# Substitutions in a minibinder against a DUF6898 protein

The target is a DUF6898 domain-containing protein from Rhodospirillaceae.

Target sequence: MSRHPGYSPTGRQVLFEFVYQGAYVKVSAIDPETGTEVSIVGDPTRGREALKWVAANKLAYVLKRGGAKGGGATR

Starting minibinder: SLLFLSRKDAIRFLRENLKDAKPNPKLKFKLNPKDDDDVEHMANQMMGALGGDDKVKVAEKRLREIFRLFMKEDFLFSDKMADEFISFVKSQ

Predicted structure:
């Protein structure tokens, strides 16, 4: 419903979703190519762009770690 | 009251206190607290969620709740672990 395009640190297109949980926000980053989804929880007063970057970094790490540790076959 | 958390202390806490933590079974990928790269990544994520890089100043109640929510994304979590984290930060 509220997914927003953006980019990861590697320039890959990423979709973001924000769910506010009281004074905190859960930010999900989704790789549309693989369907991989990760989430972080952060302080909404830090601004959406900073939290998107944190979530995108987690996604990039998980995609890289999955490849290195026998997950996806991207190298 | 305000607490200080450094990235180095976050790494040390996570390394020392998550060795036996059980991953959240709902996740397809799982972070391994015995893997130094995973621990460093988690600390960087925590610092970023708090709005800092190498150091952050944050109210105790806010730090506790962000830590609680942060840990619950990746691990089976107990409120005892949040108490231990706050005690650790206060001792630094």
């Amino acid at each position: 419903m509220s997914r927003h395009p953006g980019y990861s640190p590697t320039g890959r297109q990423v979709l973001f979703e924000f769910v506010y949980q009281g004074a905190y926000v859960k930010v999900s980053a989704i790789d549309p190519e693989t369907g991989t989804e990760v989430s972080i929880v952060g302080d909404p007063t830090r601004g959406r762009e900073a939290l998107k970057w944190v979530a995108a970094n987690k996604l990039a790490y998980v995609l890289k770690r999955g490849g290195a540790k026998g997950g996806g076959a991207t190298r | 009251s305000l607490l200080f958390l450094s990235r180095k202390d976050a790494i040390r806490f996570l390394r020392e206190n998550l060795k036996d933590a059980k991953p959240n079974p709902k996740l397809k990928f799982k972070l391994n607290p015995k893997d130094d790269d995973d621990v460093e990544h988690m600390a960087n994520q925590m610092m970023g969620a708090l709005g800092g890089d190498d150091k952050v100043k944050v109210a105790e109640k806010r730090l506790r709740e962000i830590f609680r929510l942060f840990m619950k994304e990746d691990f089976l979590f107990s409120d005892k672990m949040a108490d231990e984290f706050i005690s650790f930060v206060k001792s630094q």

All structures and binding effects here are model predictions, so experiments might tell a different story.

## K30R+D38P

Binder Lys30, in a loop, grazes target Arg65, while Asp38 in helix 2 forms a salt bridge with that arginine and hydrogen bonds with target Tyr61. What happens when they become arginine and proline?

The candidate ranks far lower than the start and has no reliable placement on the target. Proline removes the carboxylate and can disturb a helix, making it the likelier cause, though the two substitutions are not separated.

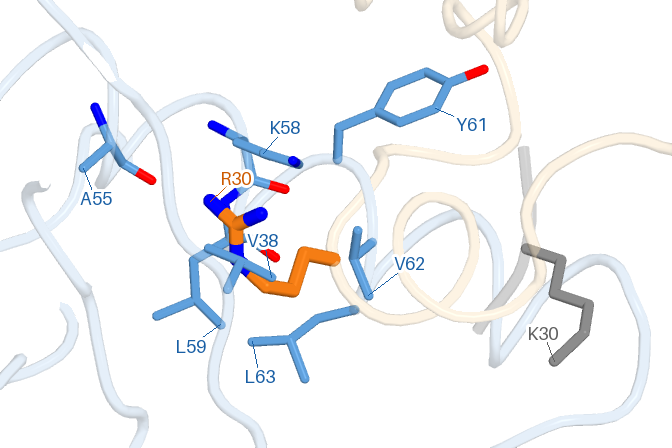
K30R overlaid on the earlier pose, with the old side chain gray, the new one orange, and target residues including Lys58, Tyr61 and Val62 blue. Throughout, dashed lines are the polar contacts of just the one model drawn; some don't hold up in repeat predictions, and the text doesn't count them.

## F29L+D38L+E73F

The binder's loop residue Phe29 rests against target Val62, Asp38 holds target Tyr61 and Arg65, and Glu73 in helix 3 pairs with target Lys26. How do leucine, leucine and phenylalanine fare in their places?

Computed binding goes down sharply, and the binder's position is again uncertain. Both candidates so far remove Asp38, which suggests that its polar contacts matter.

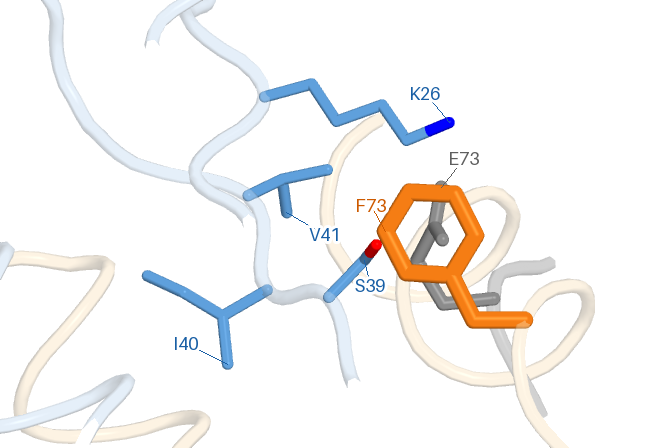
E73F with target Lys26, Ser39, Ile40 and Val41.

## R62S+L69A+D74L

Along binder helix 3, Arg62 and Asp74 form salt bridges with target Asp43 and Lys58 respectively, and Leu69 lies against target Tyr24 and Val41. What comes of serine at 62, alanine at 69 and leucine at 74?

The ranking hardly moves, and the start remains the running best. Both salt bridges vanish, while Ala69 keeps leucine's partners and binder Ile66 and Phe70 gain contacts. Either the bridges contribute little or the new packing compensates.

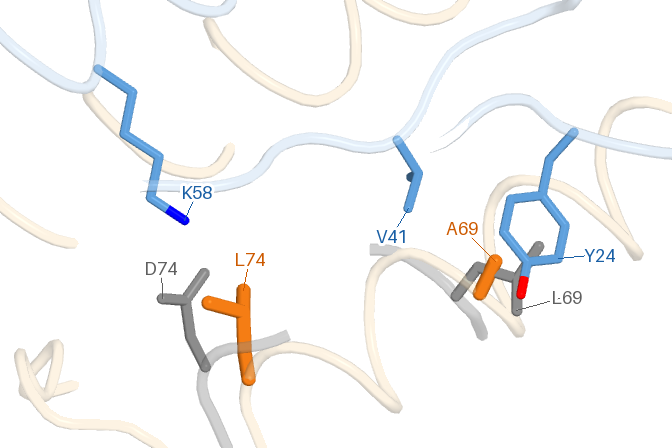
L69A and D74L with target Tyr24, Val41 and Lys58.

## A49E+L69M

Ala49 in binder helix 2 shares a backbone hydrogen bond with target Asp43, and binder Leu69 meets target Tyr24 and Val41. Do the longer glutamate and methionine make a difference?

The pair is predicted to be harmless, but is not kept. Glu49 hydrogen bonds to the backbone of target Val41 instead, and Met69 touches only that valine, so gains and losses may cancel.

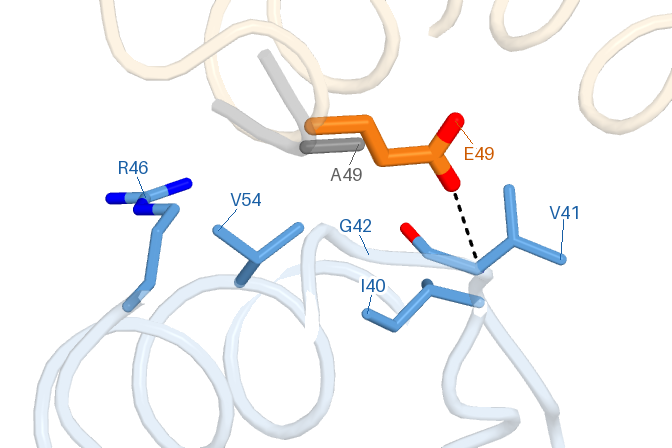
A49E with target Ile40, Val41, Gly42, Arg46 and Val54.

## D38Y+A49Y

What if tyrosines replace both binder Asp38, the partner of target Tyr61 and Arg65, and binder Ala49, which bonds to the backbone of target Asp43?

This is a poorer predicted binder, with no dependable binding geometry to inspect. The bulky rings may crowd the interface, and the loss of a small polar residue at 38 is again a suspect.

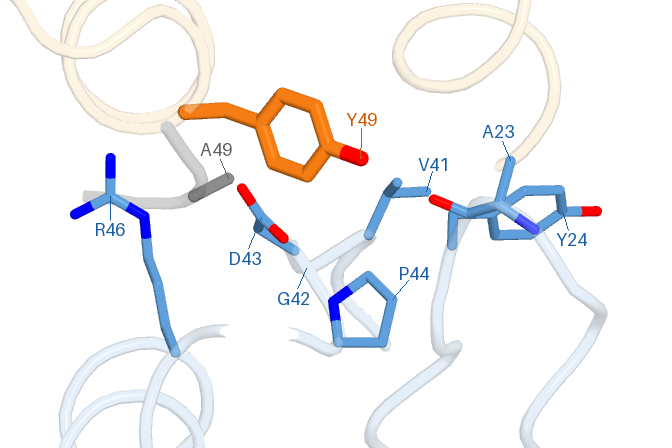
A49Y with target residues including Tyr24, Val41, Asp43 and Arg46.

## L69H

Binder Leu69 makes nonpolar contact with Tyr24 and Val41 on the target's strands. How does histidine compare?

It ranks far higher and becomes the running best. His69 keeps both contacts and adds a hydrogen bond to target Tyr24. Elsewhere, binder Ile66 settles against target Gly42 and Asp43, and the backbone of binder Gly48 bonds to target Arg46. A flat ring with polar nitrogens plausibly suits a tyrosine neighbor, offering both a broad surface and a hydrogen bond.

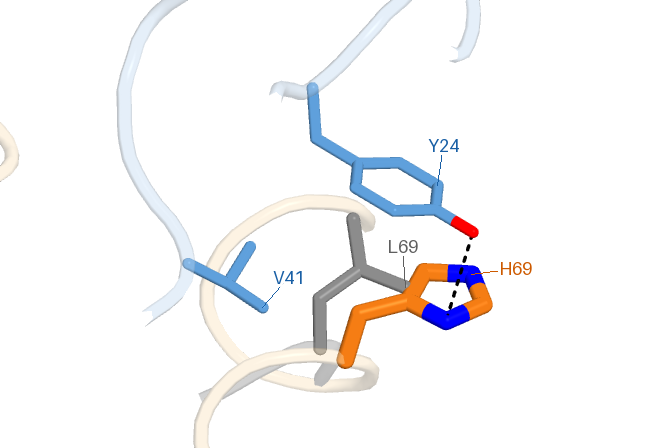
L69H with target Tyr24 and Val41.

## H69S

Binder His69 now touches target Val41 and hydrogen bonds to target Tyr24. What does serine, also polar but much smaller, do here?

Computed binding drops steeply. Ser69 still reaches both target residues, but the hydrogen bond is gone. Polarity alone seems insufficient without the reach and surface of a ring.

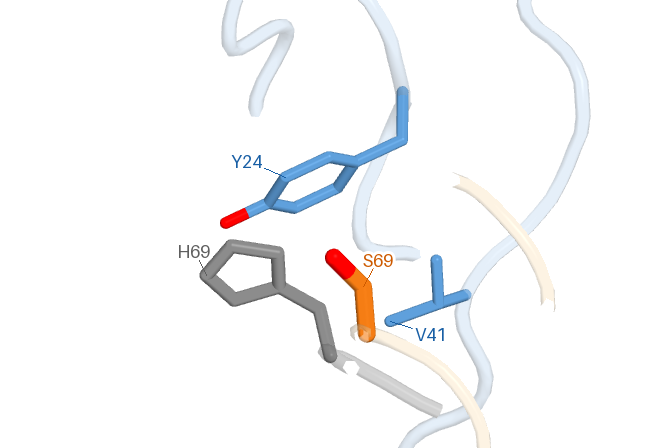
H69S with target Tyr24 and Val41.

## R62W+H69L

Binder Arg62 pairs with target Asp43, and His69 bonds to target Tyr24. What follows from tryptophan at 62 and a return to leucine at 69?

The result is a much poorer predicted binder. Trp62 leans on target Asp43 with no charge to pair, and Leu69 contacts only target Val41. Undoing the histidine could explain the drop by itself, so tryptophan's share is unclear.

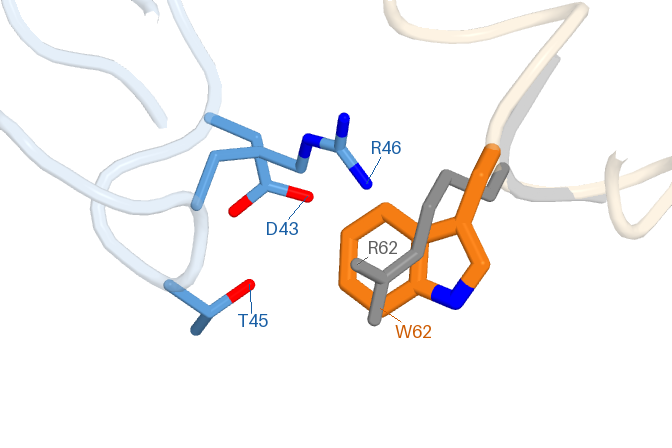
R62W, with the earlier binder overlaid on the new pose, beside target Asp43, Thr45 and Arg46.

## F29Y+F70N

Binder Phe29 sits against target Thr36, Val62 and Gly66, while Phe70 in helix 3 touches target Val41. How does the design respond to tyrosine at 29 and asparagine at 70?

Computed binding goes up, and both substitutions join His69 in the running best. Tyr29 lies against target Val38 and Val62. Asn70 stays on target Val41 and adds a hydrogen bond to its backbone. An amide can satisfy a strand's exposed backbone as phenylalanine cannot, a plausible reason, though either substitution could supply the gain.

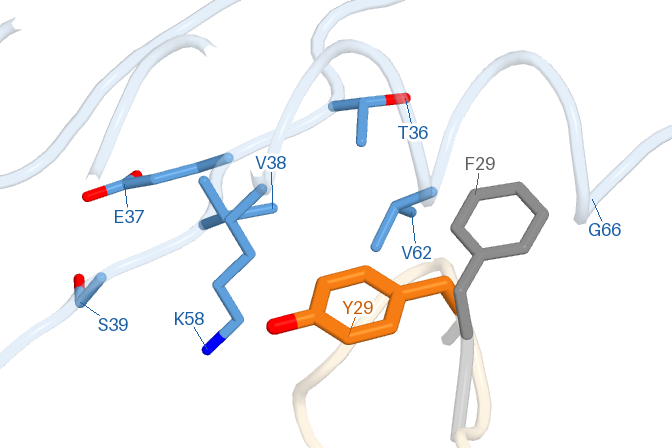
F29Y with target residues including Thr36, Val38, Val62 and Gly66.

## H41F

His41 in binder helix 2 rests on Lys58 and Tyr61 of the target's helix. Does phenylalanine change the picture?

The candidate ranks about level and is set aside. Phe41 keeps both contacts and also reaches target Asn57, suggesting that either ring can cover this surface.

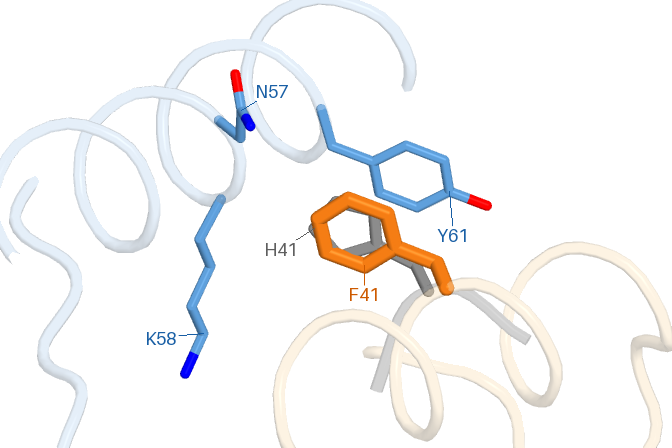
H41F with target Asn57, Lys58 and Tyr61.

## D37E

Asp37, also in binder helix 2, hydrogen bonds to target Tyr61 through its backbone. What does lengthening it to glutamate do?

Computed binding is essentially unchanged, and the running best stands. Glu37 makes the same bond, as expected for a contact that does not use the side chain.

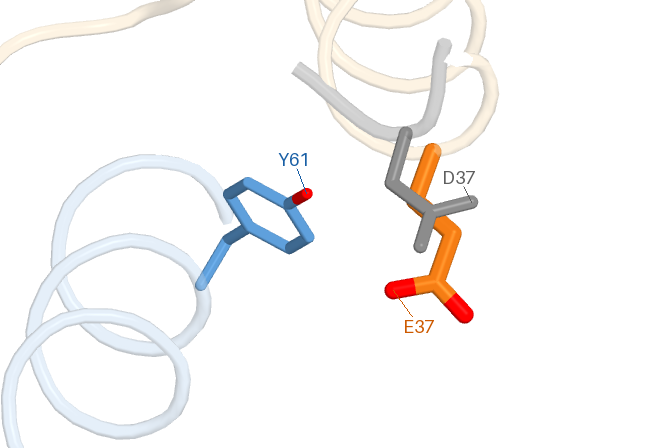
D37E with target Tyr61.

## K30H+D38S+H69F

The backbone of binder Lys30 bonds to target Arg65, Asp38 engages target Tyr61 and Arg65, and His69 bonds to target Tyr24. Where do histidine, serine and phenylalanine, in that order, leave the design?

They are predicted to be harmless together, though none is carried forward. His30 has no lasting contact. Ser38 preserves the hydrogen bonds to target Tyr61, while binder Asp35 takes over the salt bridge to target Arg65. Phe69 covers target Tyr24 and Val41 without a hydrogen bond, hinting that ring shape supplies much of histidine's benefit.

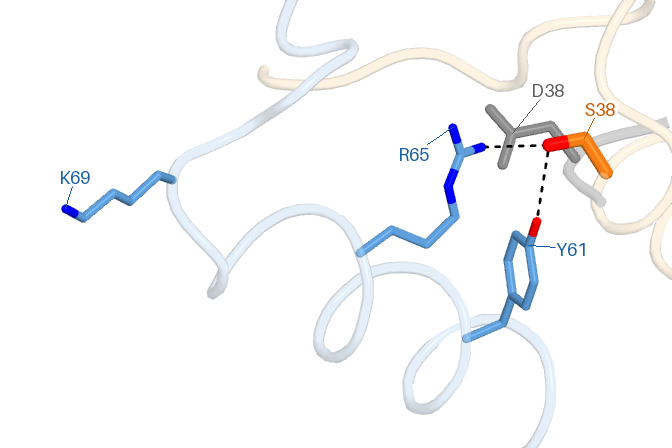
D38S with target Tyr61, Arg65 and Lys69.

## L27M+D37E+E73Q

The binder's loop residue Leu27 brushes target Glu37, the backbone of binder Asp37 bonds to target Tyr61, and binder Glu73 pairs with target Lys26. What if they become methionine, glutamate and glutamine?

The ranking holds steady, so the running best stays. Met27 remains peripheral, binder Glu37 gains a salt bridge to target Lys64, and Gln73 loses the one to target Lys26. These may offset each other, or both may count for little.

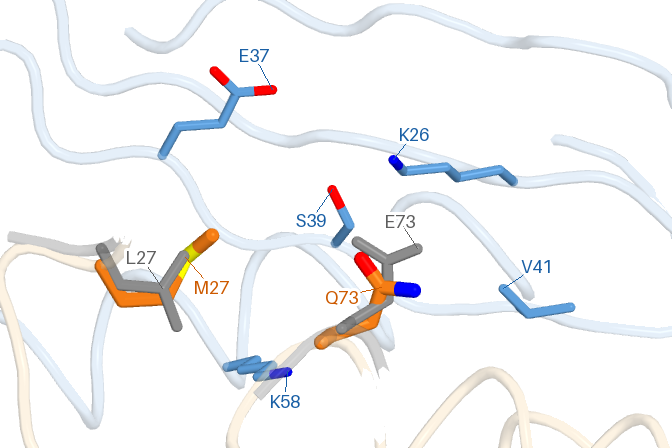
E73Q and L27M with target Lys26, Glu37, Ser39, Val41 and Lys58.

## K28R

Lys28 in the binder's loop touches target Gly35. Does arginine behave differently?

It is predicted to be neutral and is not adopted. Arg28 switches to target Arg75, with a hydrogen bond from its own backbone. That partner ends the target chain and is probably mobile, which could limit its value.

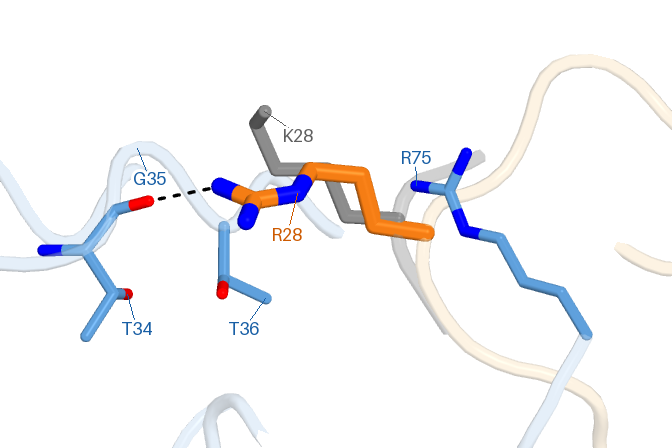
K28R with target Thr34, Gly35, Thr36 and Arg75.

## I66E

Ile66 in binder helix 3 lies over target Gly42 and Asp43. How does glutamate fare there?

It is predicted to be very harmful. Glu66 touches target Tyr24 and Gly42 and hydrogen bonds to the backbone of target Asp43, but also brings its negative charge close to that aspartate's. Repulsion and the cost of partly burying a carboxylate probably outweigh the new bond.

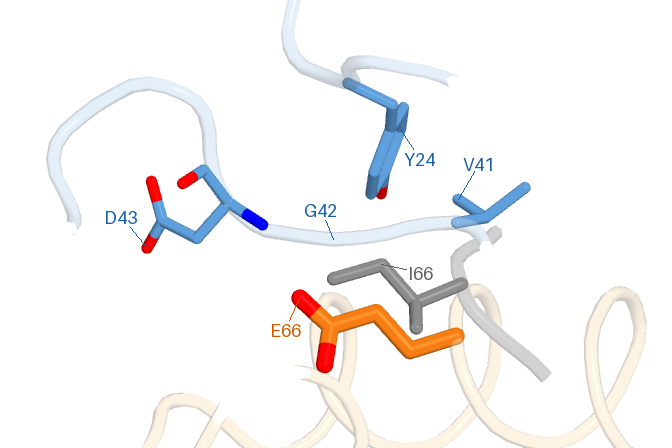
I66E with target Tyr24, Val41, Gly42 and Asp43.

## D37Q+I66L

Binder Asp37 offers its backbone to target Tyr61, and Ile66 covers target Gly42 and Asp43. What about glutamine at 37 and leucine at 66?

This candidate ranks alongside the running best without replacing it. Gln37 keeps the backbone bond, and Leu66 fits against target Tyr24, Val41 and Gly42. Position 66 appears to accept another aliphatic residue of the same size.

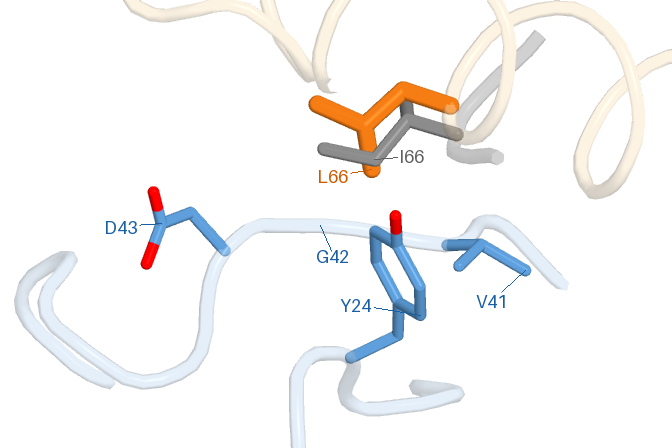
I66L with target Tyr24, Val41, Gly42 and Asp43.

## H41F+R62Q+E73I

Binder His41 rests on target Lys58 and Tyr61, while Arg62 and Glu73 form salt bridges with target Asp43 and Lys26. What is the effect of phenylalanine, glutamine and isoleucine, respectively?

The candidate is a better predicted binder, and all three enter the running best. Phe41 keeps histidine's partners, Gln62 hydrogen bonds to target Asp43 and the backbone of target Ala23, and Ile73 lies along target Ser39 and Ile40. Since H41F alone is neutral, the gain may come from uncharged residues fitting the strands more closely, but neither helix 3 substitution is tested alone.

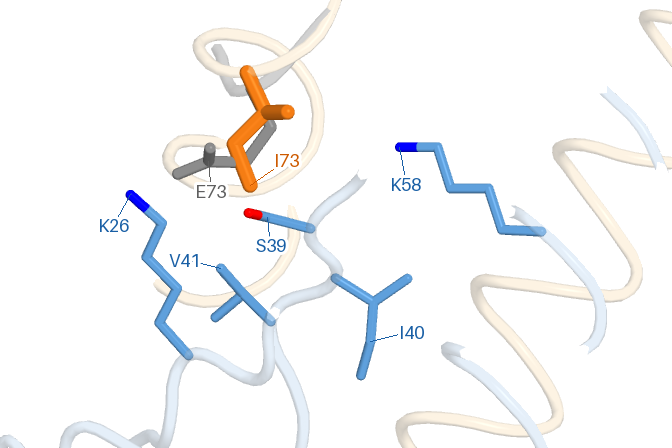
E73I with target Lys26, Ser39, Ile40, Val41 and Lys58.

## K30E+A49H+N70F

Binder Lys30 and Ala49 use their backbones to bond with target Arg65 and Asp43, and Asn70 bonds to the backbone of target Val41. How do glutamate at 30, histidine at 49 and phenylalanine at 70 compare?

They rank far lower. Glu30 only skims target Lys69, His49 bonds to target Val41 and Arg46 instead of Asp43, and Phe70 scarcely reaches that valine. Binder Gln62 and Ile66 lose contacts too. Removing Asn70 may loosen helix 3, though the other substitutions could contribute.

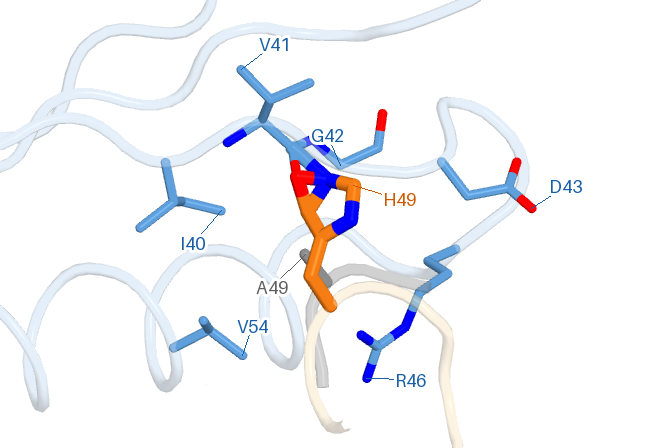
A49H with target residues including Ile40, Val41, Asp43 and Arg46.

## Q62R+I66F

Binder Gln62 bonds to target Ala23 and Asp43, and Ile66 nestles against target Tyr24, Val41 and Gly42. What happens with arginine back at 62 and phenylalanine at 66?

Computed binding goes down. Arg62 restores its salt bridge, but Phe66 contacts only target Val41, and binder His69 loses its hydrogen bond to target Tyr24. The larger ring may fit poorly, or arginine may undo part of the earlier gain.

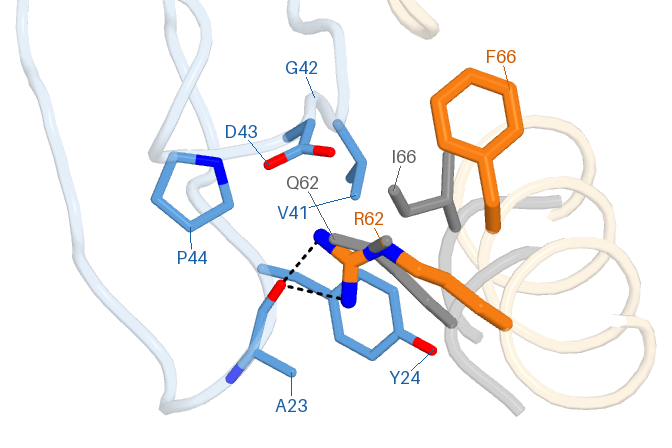
I66F and Q62R with target residues including Ala23, Tyr24, Val41 and Asp43.

## The final design: F29Y+H41F+R62Q+L69H+F70N+E73I

The best design overall carries these six substitutions. It ranks far higher than the start, and its interface is predicted with confidence.

Final sequence: SLLFLSRKDAIRFLRENLKDAKPNPKLKYKLNPKDDDDVEFMANQMMGALGGDDKVKVAEKQLREIFRHNMKIDFLFSDKMADEFISFVKSQ

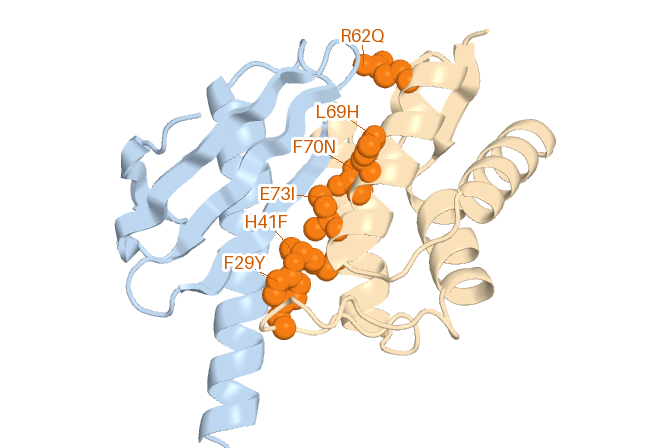
The final complex, with the target pale blue, the binder pale orange, and side chains that differ from the start as orange spheres.

## What this target wants from a binder

The predictions favor a close fit between binder helix 3 and the target surface around Tyr24 and Val41. The clearest preference is a flat ring at binder position 69: histidine gives a large gain alone, and phenylalanine is tolerated in combination. Position 66 suits isoleucine or leucine. With less certainty, because they arrive in groups, the predictions favor Asn70 and Gln62 for hydrogen bonds to the target backbone, Ile73 along the strand, and Tyr29 against target Val38 and Val62.

Facing target Lys58, Tyr61 and Arg65, they favor a ring at binder position 41 and a small hydrogen-bonding residue at 38, such as aspartate or serine. The backbones of binder Gly48 and Ala49 add links to target Arg46 and Asp43.

The main things to avoid in the binder are a negative charge at 66 and serine or leucine at 69. Proline or bulky residues at 38, rings at 49 and phenylalanine at 66 appear only in lower-ranking combinations. Several salt bridges come and go with little predicted effect, so shape and well-placed hydrogen bonds look more valuable here than added charge pairs.